# Side-chain replacements in a nanobody against a cupin domain-containing protein

The target is a cupin domain-containing protein from Desulfovibrionaceae.

Target sequence, possibly a single domain: MAGQQDQSPHYAIAGRQSIVETPDVRVTLMTLAPGEATPWHSHSAITDTAFRLDGEVEVQAREPEEAIRLLPGEPCRMEPGRAHRVVNAGQTHCRFLLVQGVGPYDFLKV

Starting nanobody, numbered sequentially like the target: DVQLQESGGGLVQAGGSLRLSCAASGSTLDDNYVGWWRQAPGKEREFVARILFAKLVFLADSVKGRFTISIDSAENTLALQMNRLKPEDTAVYYCFALVDRTYWGQGTQVTVSS

The predicted pose of the binder on its target:
């Protein structure tokens, strides 16, 4: 991706490690400290799929309102257009794998 | 700006009850992720309970069946009803709200004597 600028959203969390980044798929290892969360956001074209790796991870969503505590090995999907965020629901750092695709990436704070 | 103020702490005998309250200004609790953490002397902060959208409740295993979390929407206050208190519940209890970022109260001391 010659000349591509970093399109990753800028907000303060303990860690973000890019594993795969292509024009239509991103895979990122996310680390949240206790009390941290992603902003409320949506994506216009891609689906967020989250997998818990360790710690306590909760995905919160609107329309409809949901709070989903992630289970090991089970995907949690947020379809395009749906506002959501990911919260560390525990007392230690948590980690989750975020698979974003297929399609062009954006990050729409709400 | 969001401001949180806890009240209701005190000294109580084991088996007793206390009700903590957290008054909020600068944001509506109903729309947000709000709850309680606690910190015992020499220990790290420990999650206690949260409520999301004034309806979606989650409690730590150590307090399930004994503690109840709720919001008074008219007063914009968060409550923690603590029953069957144990010496292990002794801690400073902090109200929190996650809006754009996490806001904390100053804490209220709960001491449970044997």
């Amino acid at each position: 991706m010659a000349g591509q600028q970093d399109q990753s959203p800028h907000y303060a969390i303990a860690g973000r490690q890019s594993i795969v980044e292509t024009p239509d798929v991103r895979v990122t290892l996310m680390t949240l400290a206790p009390g941290e969360a992603t902003p409320w956001h949506s994506h216009s074209a891609i689906t967020d799929t989250a997998f818990r790796l360790d710690g306590e991870v909760e995905v919160q969503a609107r329309e409809p309102e949901e709070a989903i505590r992630l289970l090991p090995g089970e995907p949690c999907r947020m379809e395009p257009g749906r506002a959501h965020r990911v919260v560390n629901a525990g007392q230690t750092h948590c980690r989750f794998l975020l698979v974003q695709g297929v399609g062009p990436y954006d990050f729409l704070k709400v | 700006d969001v401001q949180l103020q806890e009240s209701g702490g005190g000294l109580v005998q084991a088996g007793g009850s206390l009700r903590l309250s957290c008054a909020a200004s600068g944001s509506t609790l109903d729309d947000n992720y709000v709850g309680w953490w606690r910190q015992a002397p020499g220990k790290e902060r420990e999650f206690v309970a949260r409520i999301l959208f004034a309806k979606l409740v989650f409690l730590a295993d150590s307090v399930k069946g004994r503690f109840t979390i709720s919001i008074d929407s008219a007063e914009n206050t968060l409550a923690l009803q603590m029953n069957r208190l144990k010496p292990e519940d002794t801690a400073v209890y902090y109200c929190f709200a996650l809006v754009d970022r996490t806001y904390w109260g100053q804490g209220t001391q709960v001491t449970v004597s044997s």

All structures and binding outcomes here are computed predictions, and none comes from an experiment.

## 1. Val99Ile

Val99, in the nanobody's CDR3, forms a backbone hydrogen bond to the target's Arg85. The replacement leaves predicted binding essentially unchanged, and the starting design remains the running best. Ile99 only grazes Arg85, so its extra methyl group appears to find nothing useful to cover.

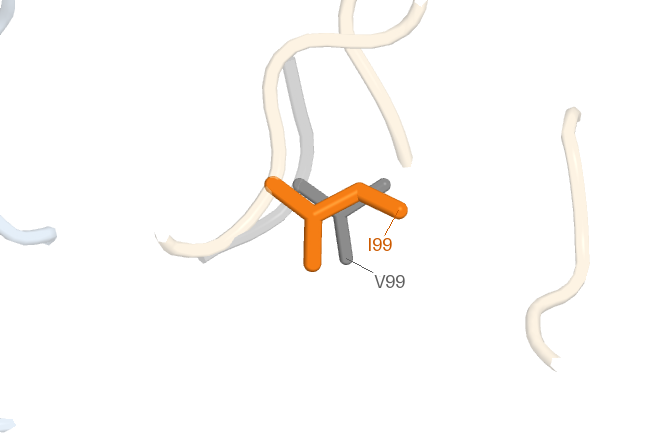
Val99Ile, with the old side chain in gray and the new one in orange; no target residue, blue in these close-ups, lies near enough to be drawn. Throughout, dashed lines are the polar contacts of just the one model drawn; the description keeps to bonds found in a majority of the models.

## 2. Asn32Ser + Tyr33Asp

In CDR1, Asn32 has no lasting target contact, while Tyr33 rests against the target's Val87. This mutant comes out far ahead in the prediction and becomes the running best.

Ser32 likewise makes no stable contact. Asp33 hydrogen-bonds to target Gln60, although it lies near the like charge of target Glu58. Elsewhere, nanobody Thr102 gains a backbone-to-backbone hydrogen bond with target Gly35, and nanobody Arg50 comes near the positive target Arg69. Nanobody Trp37, Lys55 and Phe58 lose their packing against target Gly90, Glu65 and Arg69, respectively. The new polar contacts may outweigh these losses, but the credit cannot be divided between the two replacements.

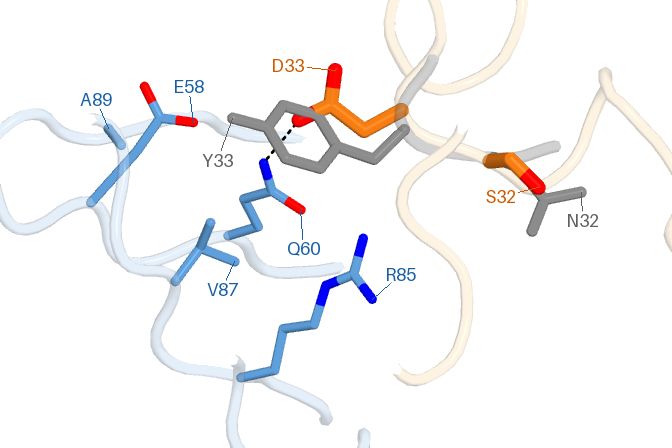
Asn32Ser + Tyr33Asp, with target Glu58, Gln60, Arg85, Val87 and Ala89.

## 3. Asp33Ser

The newly installed Asp33 hydrogen-bonds to the target's Gln60 and sits close to its Glu58. With serine here, the nanobody is expected to be a much weaker binder. Ser33 only brushes target Gln60 and Arg85, although nanobody Lys55 regains its packing on target Glu65. Losing the carboxylate and its hydrogen bond apparently costs more than is saved by relieving any repulsion from Glu58.

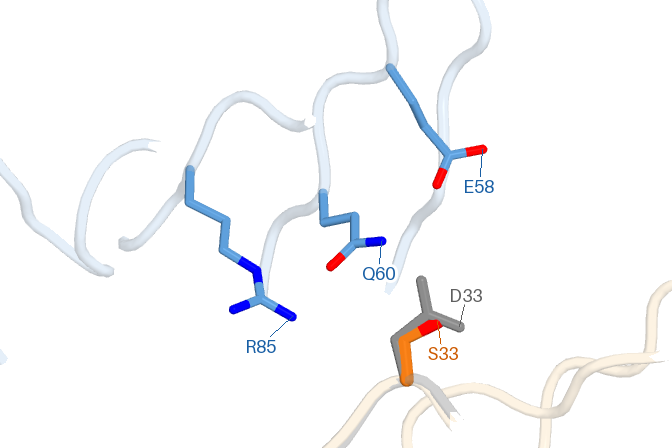
Asp33Ser, with target Glu58, Gln60 and Arg85.

## 4. Phe53Asn

Phe53 of CDR2 lies against the target's Trp40, Arg62 and Glu65. The replacement is predicted to weaken binding. Asn53 makes only glancing contact with all three, while nanobody Lys55 again packs against Glu65. A small polar amide is probably a poor partner for a surface offering an indole ring and the aliphatic stems of two charged residues.

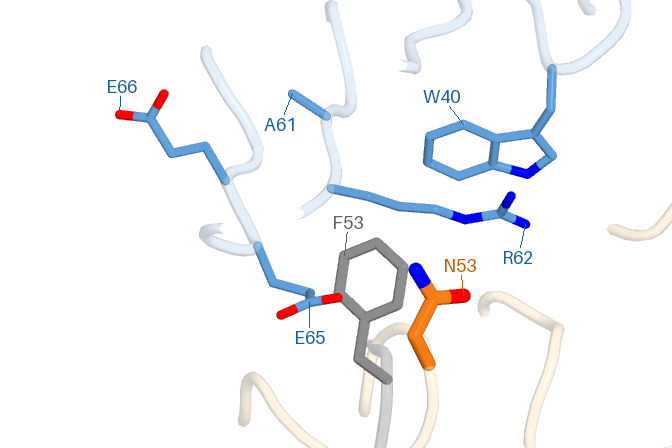
Phe53Asn, with target Trp40, Ala61, Arg62, Glu65 and Glu66.

## 5. Leu56His + Thr102His

Leu56 in CDR2 packs against target Glu65 and Glu66, and Thr102 in CDR3 both touches target Gly35 and shares a backbone hydrogen bond with it. The double mutant falls far behind in the prediction. It has no reliably modelled binding position, so its contacts cannot be read. A rigid, polar imidazole could fit badly at either site.

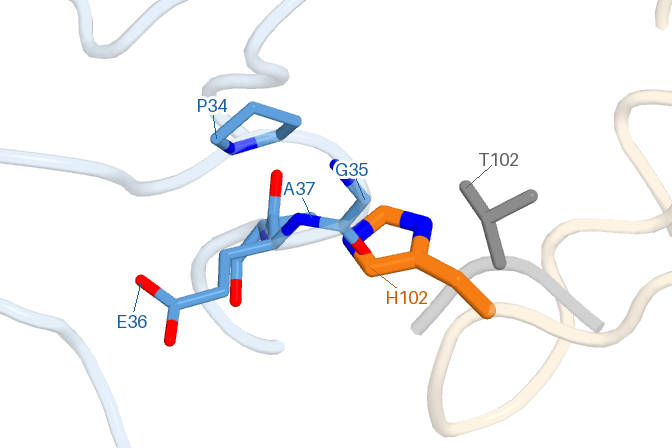
Thr102His, with the mutant laid onto the earlier design's pose, beside target Pro34, Gly35, Glu36 and Ala37.

## 6. Asp33Leu

The running best still has Asp33, hydrogen-bonded to target Gln60 beside Glu58. Leucine is predicted to weaken binding greatly, and the model cannot place the mutant with confidence. Leucine branches much as aspartate does but has neither charge nor hydrogen-bonding groups, which suggests that shape alone is insufficient here.

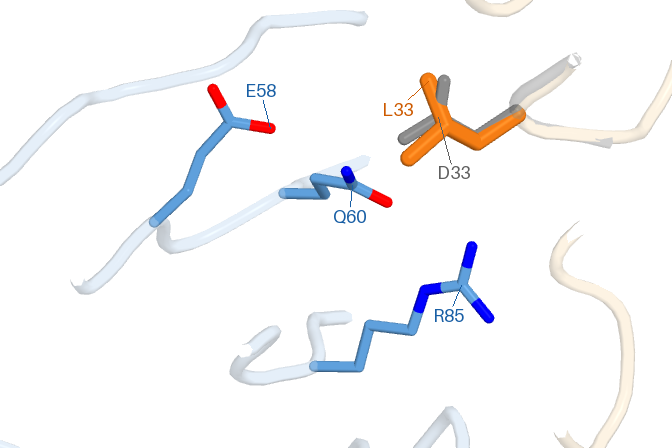
Asp33Leu, with target Glu58, Gln60 and Arg85.

## 7. Asp33Ala

Alanine trims Asp33 to a methyl group, removing the carboxylate that lies by the target's Gln60 and Glu58. The mutant is expected to be a far weaker binder, and its docking is uncertain. Since so small a residue is unlikely to crowd the site, the simpler explanation is the loss of what aspartate contributes.

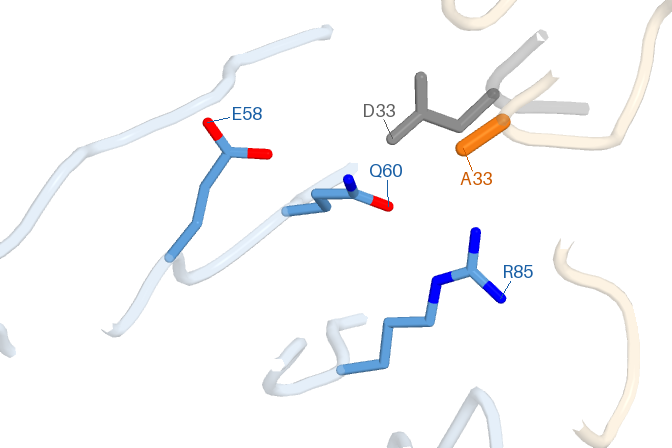
Asp33Ala, with target Glu58, Gln60 and Arg85.

## 8. Asp33Asn + Leu98Phe

Here the Gln60 partner Asp33 becomes an amide, and Leu98, which lies on the target's Arg85 and Val87 from CDR3, becomes aromatic. In the prediction, the pair comes out far behind the running best. No dependable complex emerges. The lost charge, the bulkier ring or both could be responsible.

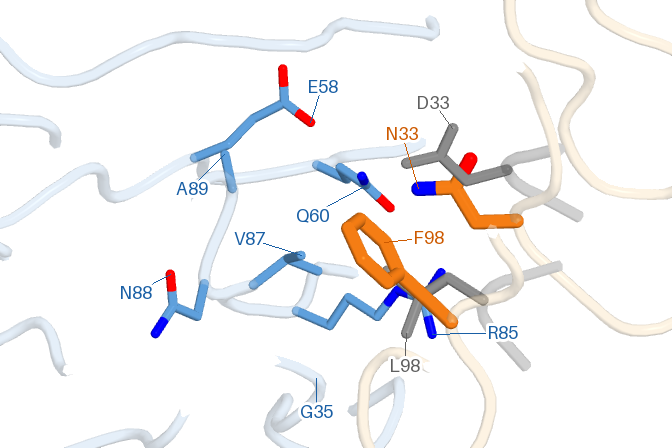
Asp33Asn + Leu98Phe, with target Gly35, Glu58, Gln60, Arg85, Val87, Asn88 and Ala89.

## 9. Asp33Asn

This mutant carries the amide alone, retaining the size of the aspartate that bonds to target Gln60 and neighbors Glu58. Predicted binding weakens sharply. Asn33 scarcely reaches target Gln60 and Arg85, and the hydrogen bond is gone.

This replacement is therefore enough to account for a large loss in mutant 8, leaving the effect of Phe98 unknown. Because asparagine can also form hydrogen bonds, the charge itself seems important. A carboxylate is a stronger acceptor and may benefit from the nearby Arg85, although no salt bridge is modelled between them.

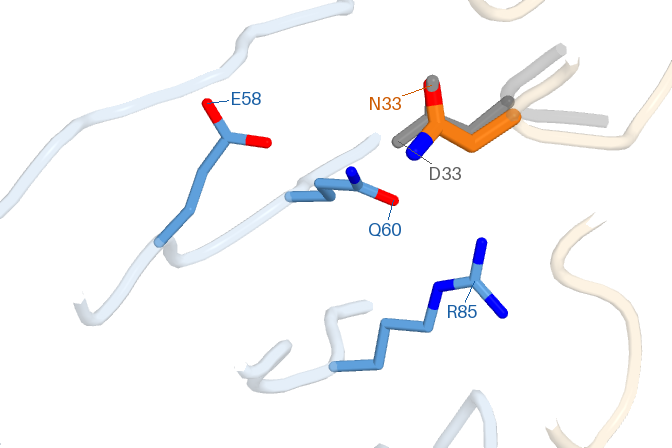
Asp33Asn, with target Glu58, Gln60 and Arg85.

## 10. Arg50Lys + Phe53Tyr

Both positions are in CDR2. Arg50 forms a salt bridge with target Glu58 near target Arg69, and Phe53 covers target Trp40, Arg62 and Glu65. Together the replacements are predicted to weaken binding substantially.

Lys50 keeps the salt bridge and is no longer close to Arg69. Tyr53 keeps the ring's packing and adds a hydrogen bond to the backbone of target Ala61. Nanobody Trp37 and Lys55 also recover their packing on target Gly90 and Glu65. These contacts look favorable and do not explain the outcome.

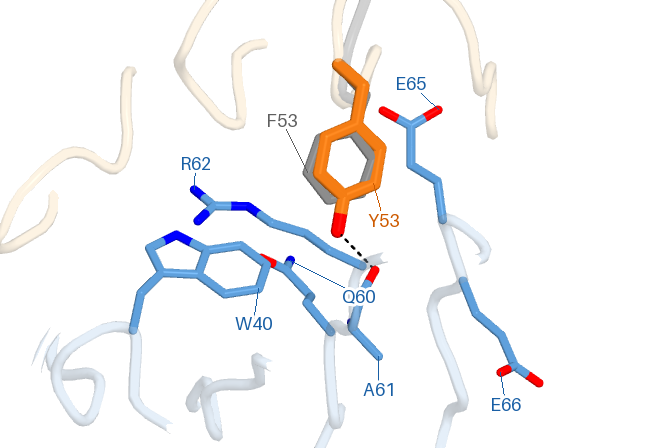
Phe53Tyr, with target Trp40, Gln60, Ala61, Arg62, Glu65 and Glu66.

## 11. Asp33Gln + Lys55Pro

Asp33 supplies the hydrogen bond to target Gln60, and Lys55 in CDR2 forms a salt bridge with target Glu65. A much weaker binder is expected from this combination, which yields no trustworthy pose. Glutamine removes the charge at position 33, while proline removes the salt-bridging amine and constrains the backbone. Either could be costly.

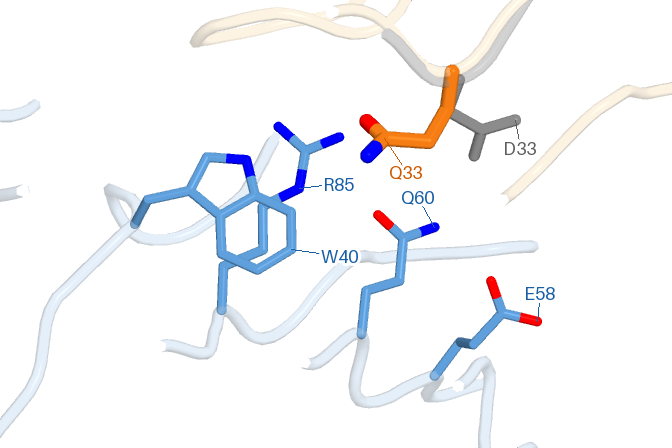
Asp33Gln, with the mutant laid onto the earlier design's pose, beside target Trp40, Glu58, Gln60 and Arg85.

## 12. Leu56Pro + Leu98Ser

Two nanobody leucines change: Leu56, against target Glu65 and Glu66, and Leu98, against target Arg85 and Val87. The prediction puts this mutant far behind, without settling on how it sits on the target. Both replacements reduce nonpolar surface, and proline may also distort CDR2, but their effects cannot be separated.

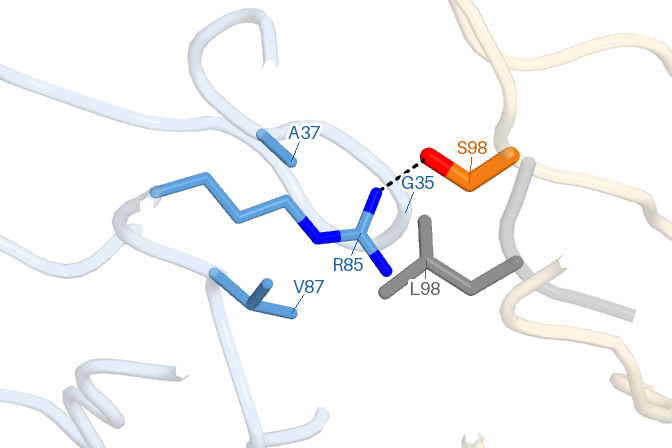
Leu98Ser, with target Gly35, Ala37, Arg85 and Val87.

## 13. Phe53Trp + Lys55Ser

Phe53 contacts the target's Trp40, Arg62 and Glu65, and Lys55 pairs with that same glutamate. The double replacement is predicted to weaken binding severely. The modelled arrangement is too uncertain to assign contacts. Tryptophan may be too large for the patch, and serine cannot make the salt bridge, but neither is tested alone.

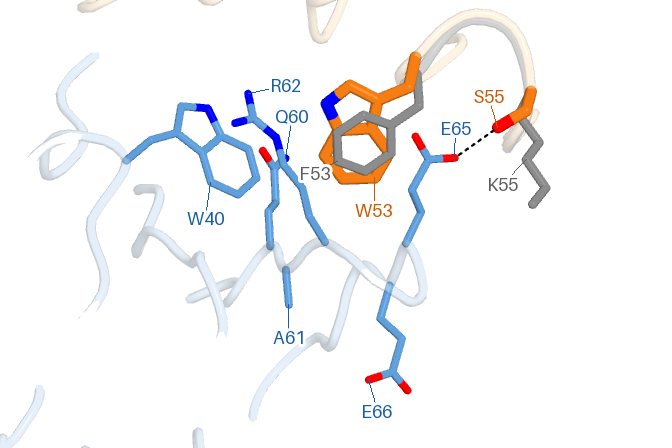
Phe53Trp + Lys55Ser, with target Trp40, Gln60, Ala61, Arg62, Glu65 and Glu66.

## 14. Leu98Val

Leu98 spans the target's Arg85 and Val87, and valine shortens it by one carbon while keeping it nonpolar. This mutant comes out behind in the prediction. Val98 still lies against Val87, but trades the packing on Arg85 for a backbone hydrogen bond to it. Leucine's reach across both residues seems to be worth more than that bond.

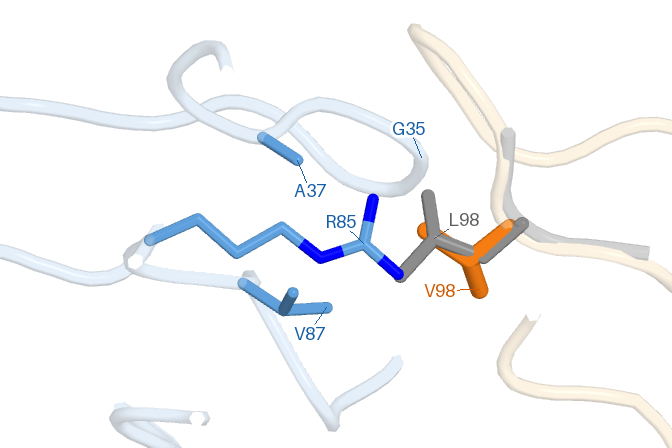
Leu98Val, with target Gly35, Ala37, Arg85 and Val87.

## 15. Phe53Lys

A flexible, positively charged chain replaces the ring that rests on target Trp40, Arg62 and Glu65. The nanobody is expected to be a considerably weaker binder, and no convincing pose is found. Lysine could in principle pair with Glu65, but it would bring a charge near Arg62 and offer Trp40 less nonpolar surface, which may explain the loss.

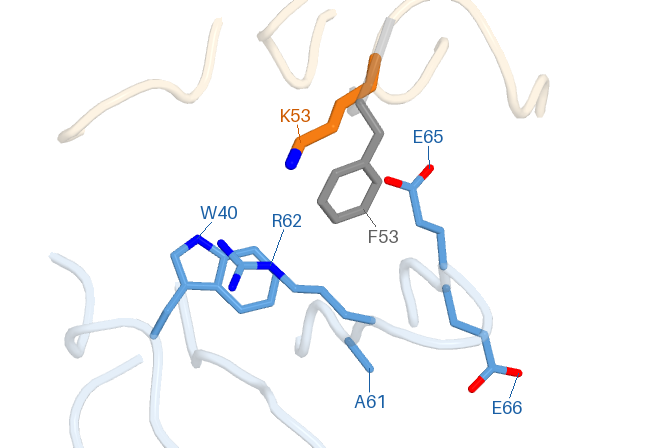
Phe53Lys, with target Trp40, Ala61, Arg62, Glu65 and Glu66.

## 16. Arg101Gly

Arg101 in CDR3 makes only marginal contact with the target's Gly35. Removing its side chain is predicted to weaken binding. Gly101 has the same faint contact, so the interface offers no direct explanation. Glycine may loosen the loop that positions Leu98 and Thr102, or the lost charge may act over a longer range.

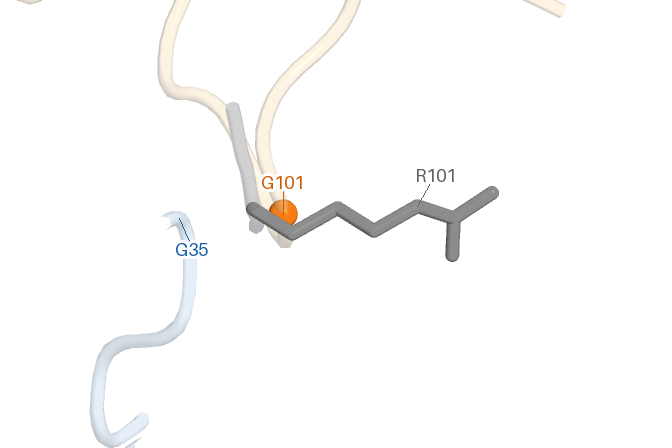
Arg101Gly, with target Gly35.

## 17. Arg50Lys + Leu98Asn

Arg50 pairs with target Glu58 close to Arg69, while Leu98 covers target Arg85 and Val87. This mutant lands far behind the running best in the prediction. Lys50 retains both the salt bridge and the proximity to Arg69. Asn98 forms a backbone hydrogen bond to Arg85 but loses the packing on both residues. That loss is a plausible cause, in line with Leu98Val, although Arg50Lys also appears in mutant 10 and may contribute.

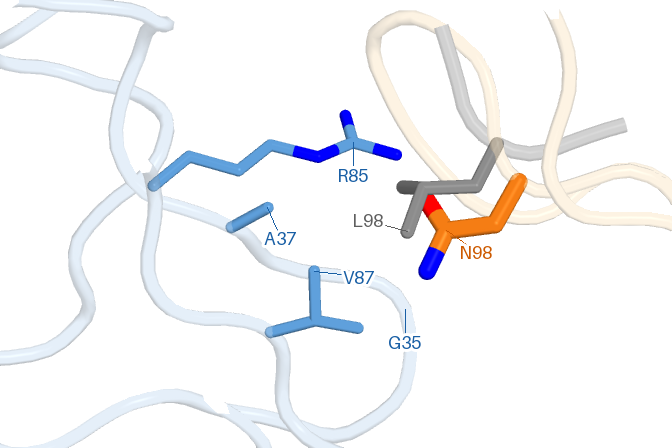
Leu98Asn, with target Gly35, Ala37, Arg85 and Val87.

## 18. Phe53Leu

Leucine puts a smaller, aliphatic group in place of the ring lying against target Trp40, Arg62 and Glu65. The replacement is predicted to strengthen binding, and the mutant becomes the running best.

Leu53 packs against Trp40 and Glu65 but no longer against Arg62. Nanobody Lys55 adds packing to its salt bridge with Glu65, though this also occurs in mutants that fall behind and is unlikely to be the whole reason. Taken with the asparagine and lysine mutants, the result suggests that the site favors a nonpolar side chain and does not need an aromatic one.

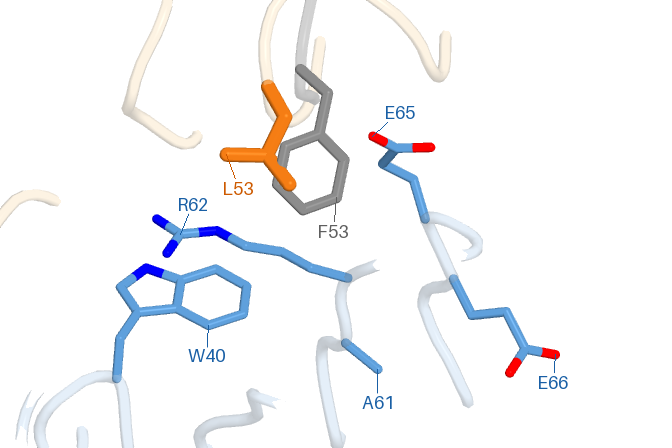
Phe53Leu, with target Trp40, Ala61, Arg62, Glu65 and Glu66.

## The resulting design and what the target favors

The best design overall carries Asn32Ser + Tyr33Asp + Phe53Leu. It comes out far ahead of the starting nanobody in the prediction, and its interface is modelled with confidence.

Final sequence: DVQLQESGGGLVQAGGSLRLSCAASGSTLDDSDVGWWRQAPGKEREFVARILLAKLVFLADSVKGRFTISIDSAENTLALQMNRLKPEDTAVYYCFALVDRTYWGQGTQVTVSS

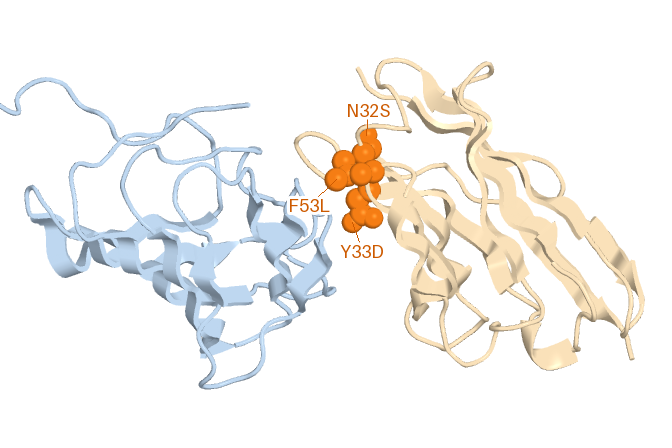
The whole final complex, with the target in pale blue, the nanobody in pale orange and the side chains that differ from the start as orange spheres.

The predictions favor aspartate at nanobody position 33, hydrogen-bonded to target Gln60 despite the neighboring Glu58. Serine, alanine, leucine and even asparagine each bring a large predicted loss. In CDR2, they favor keeping Arg50 and Lys55, which form salt bridges with target Glu58 and Glu65, although both are replaced only in double mutants.

Medium-sized nonpolar side chains supply much of the packing. Leucine is the preferred residue among those tried at position 53, against target Trp40 and Glu65, and at position 98, across target Arg85 and Val87. Leu52 lies on target Gln60, and Leu56 on target Glu65 and Glu66. Backbone hydrogen bonds join nanobody Val99 to target Arg85 and Thr102 to target Gly35. The framework contributes as well, with Trp37 and Arg45 meeting target Gln91, while CDR2 residue Phe58 rests on target Ala67.

The predictions argue against removing the carboxylate at position 33, placing asparagine or lysine at 53, shortening Leu98 or reducing Arg101 to glycine. They also caution against judging a replacement by its new contacts alone, since several mutants gain a hydrogen bond and are still expected to bind more weakly.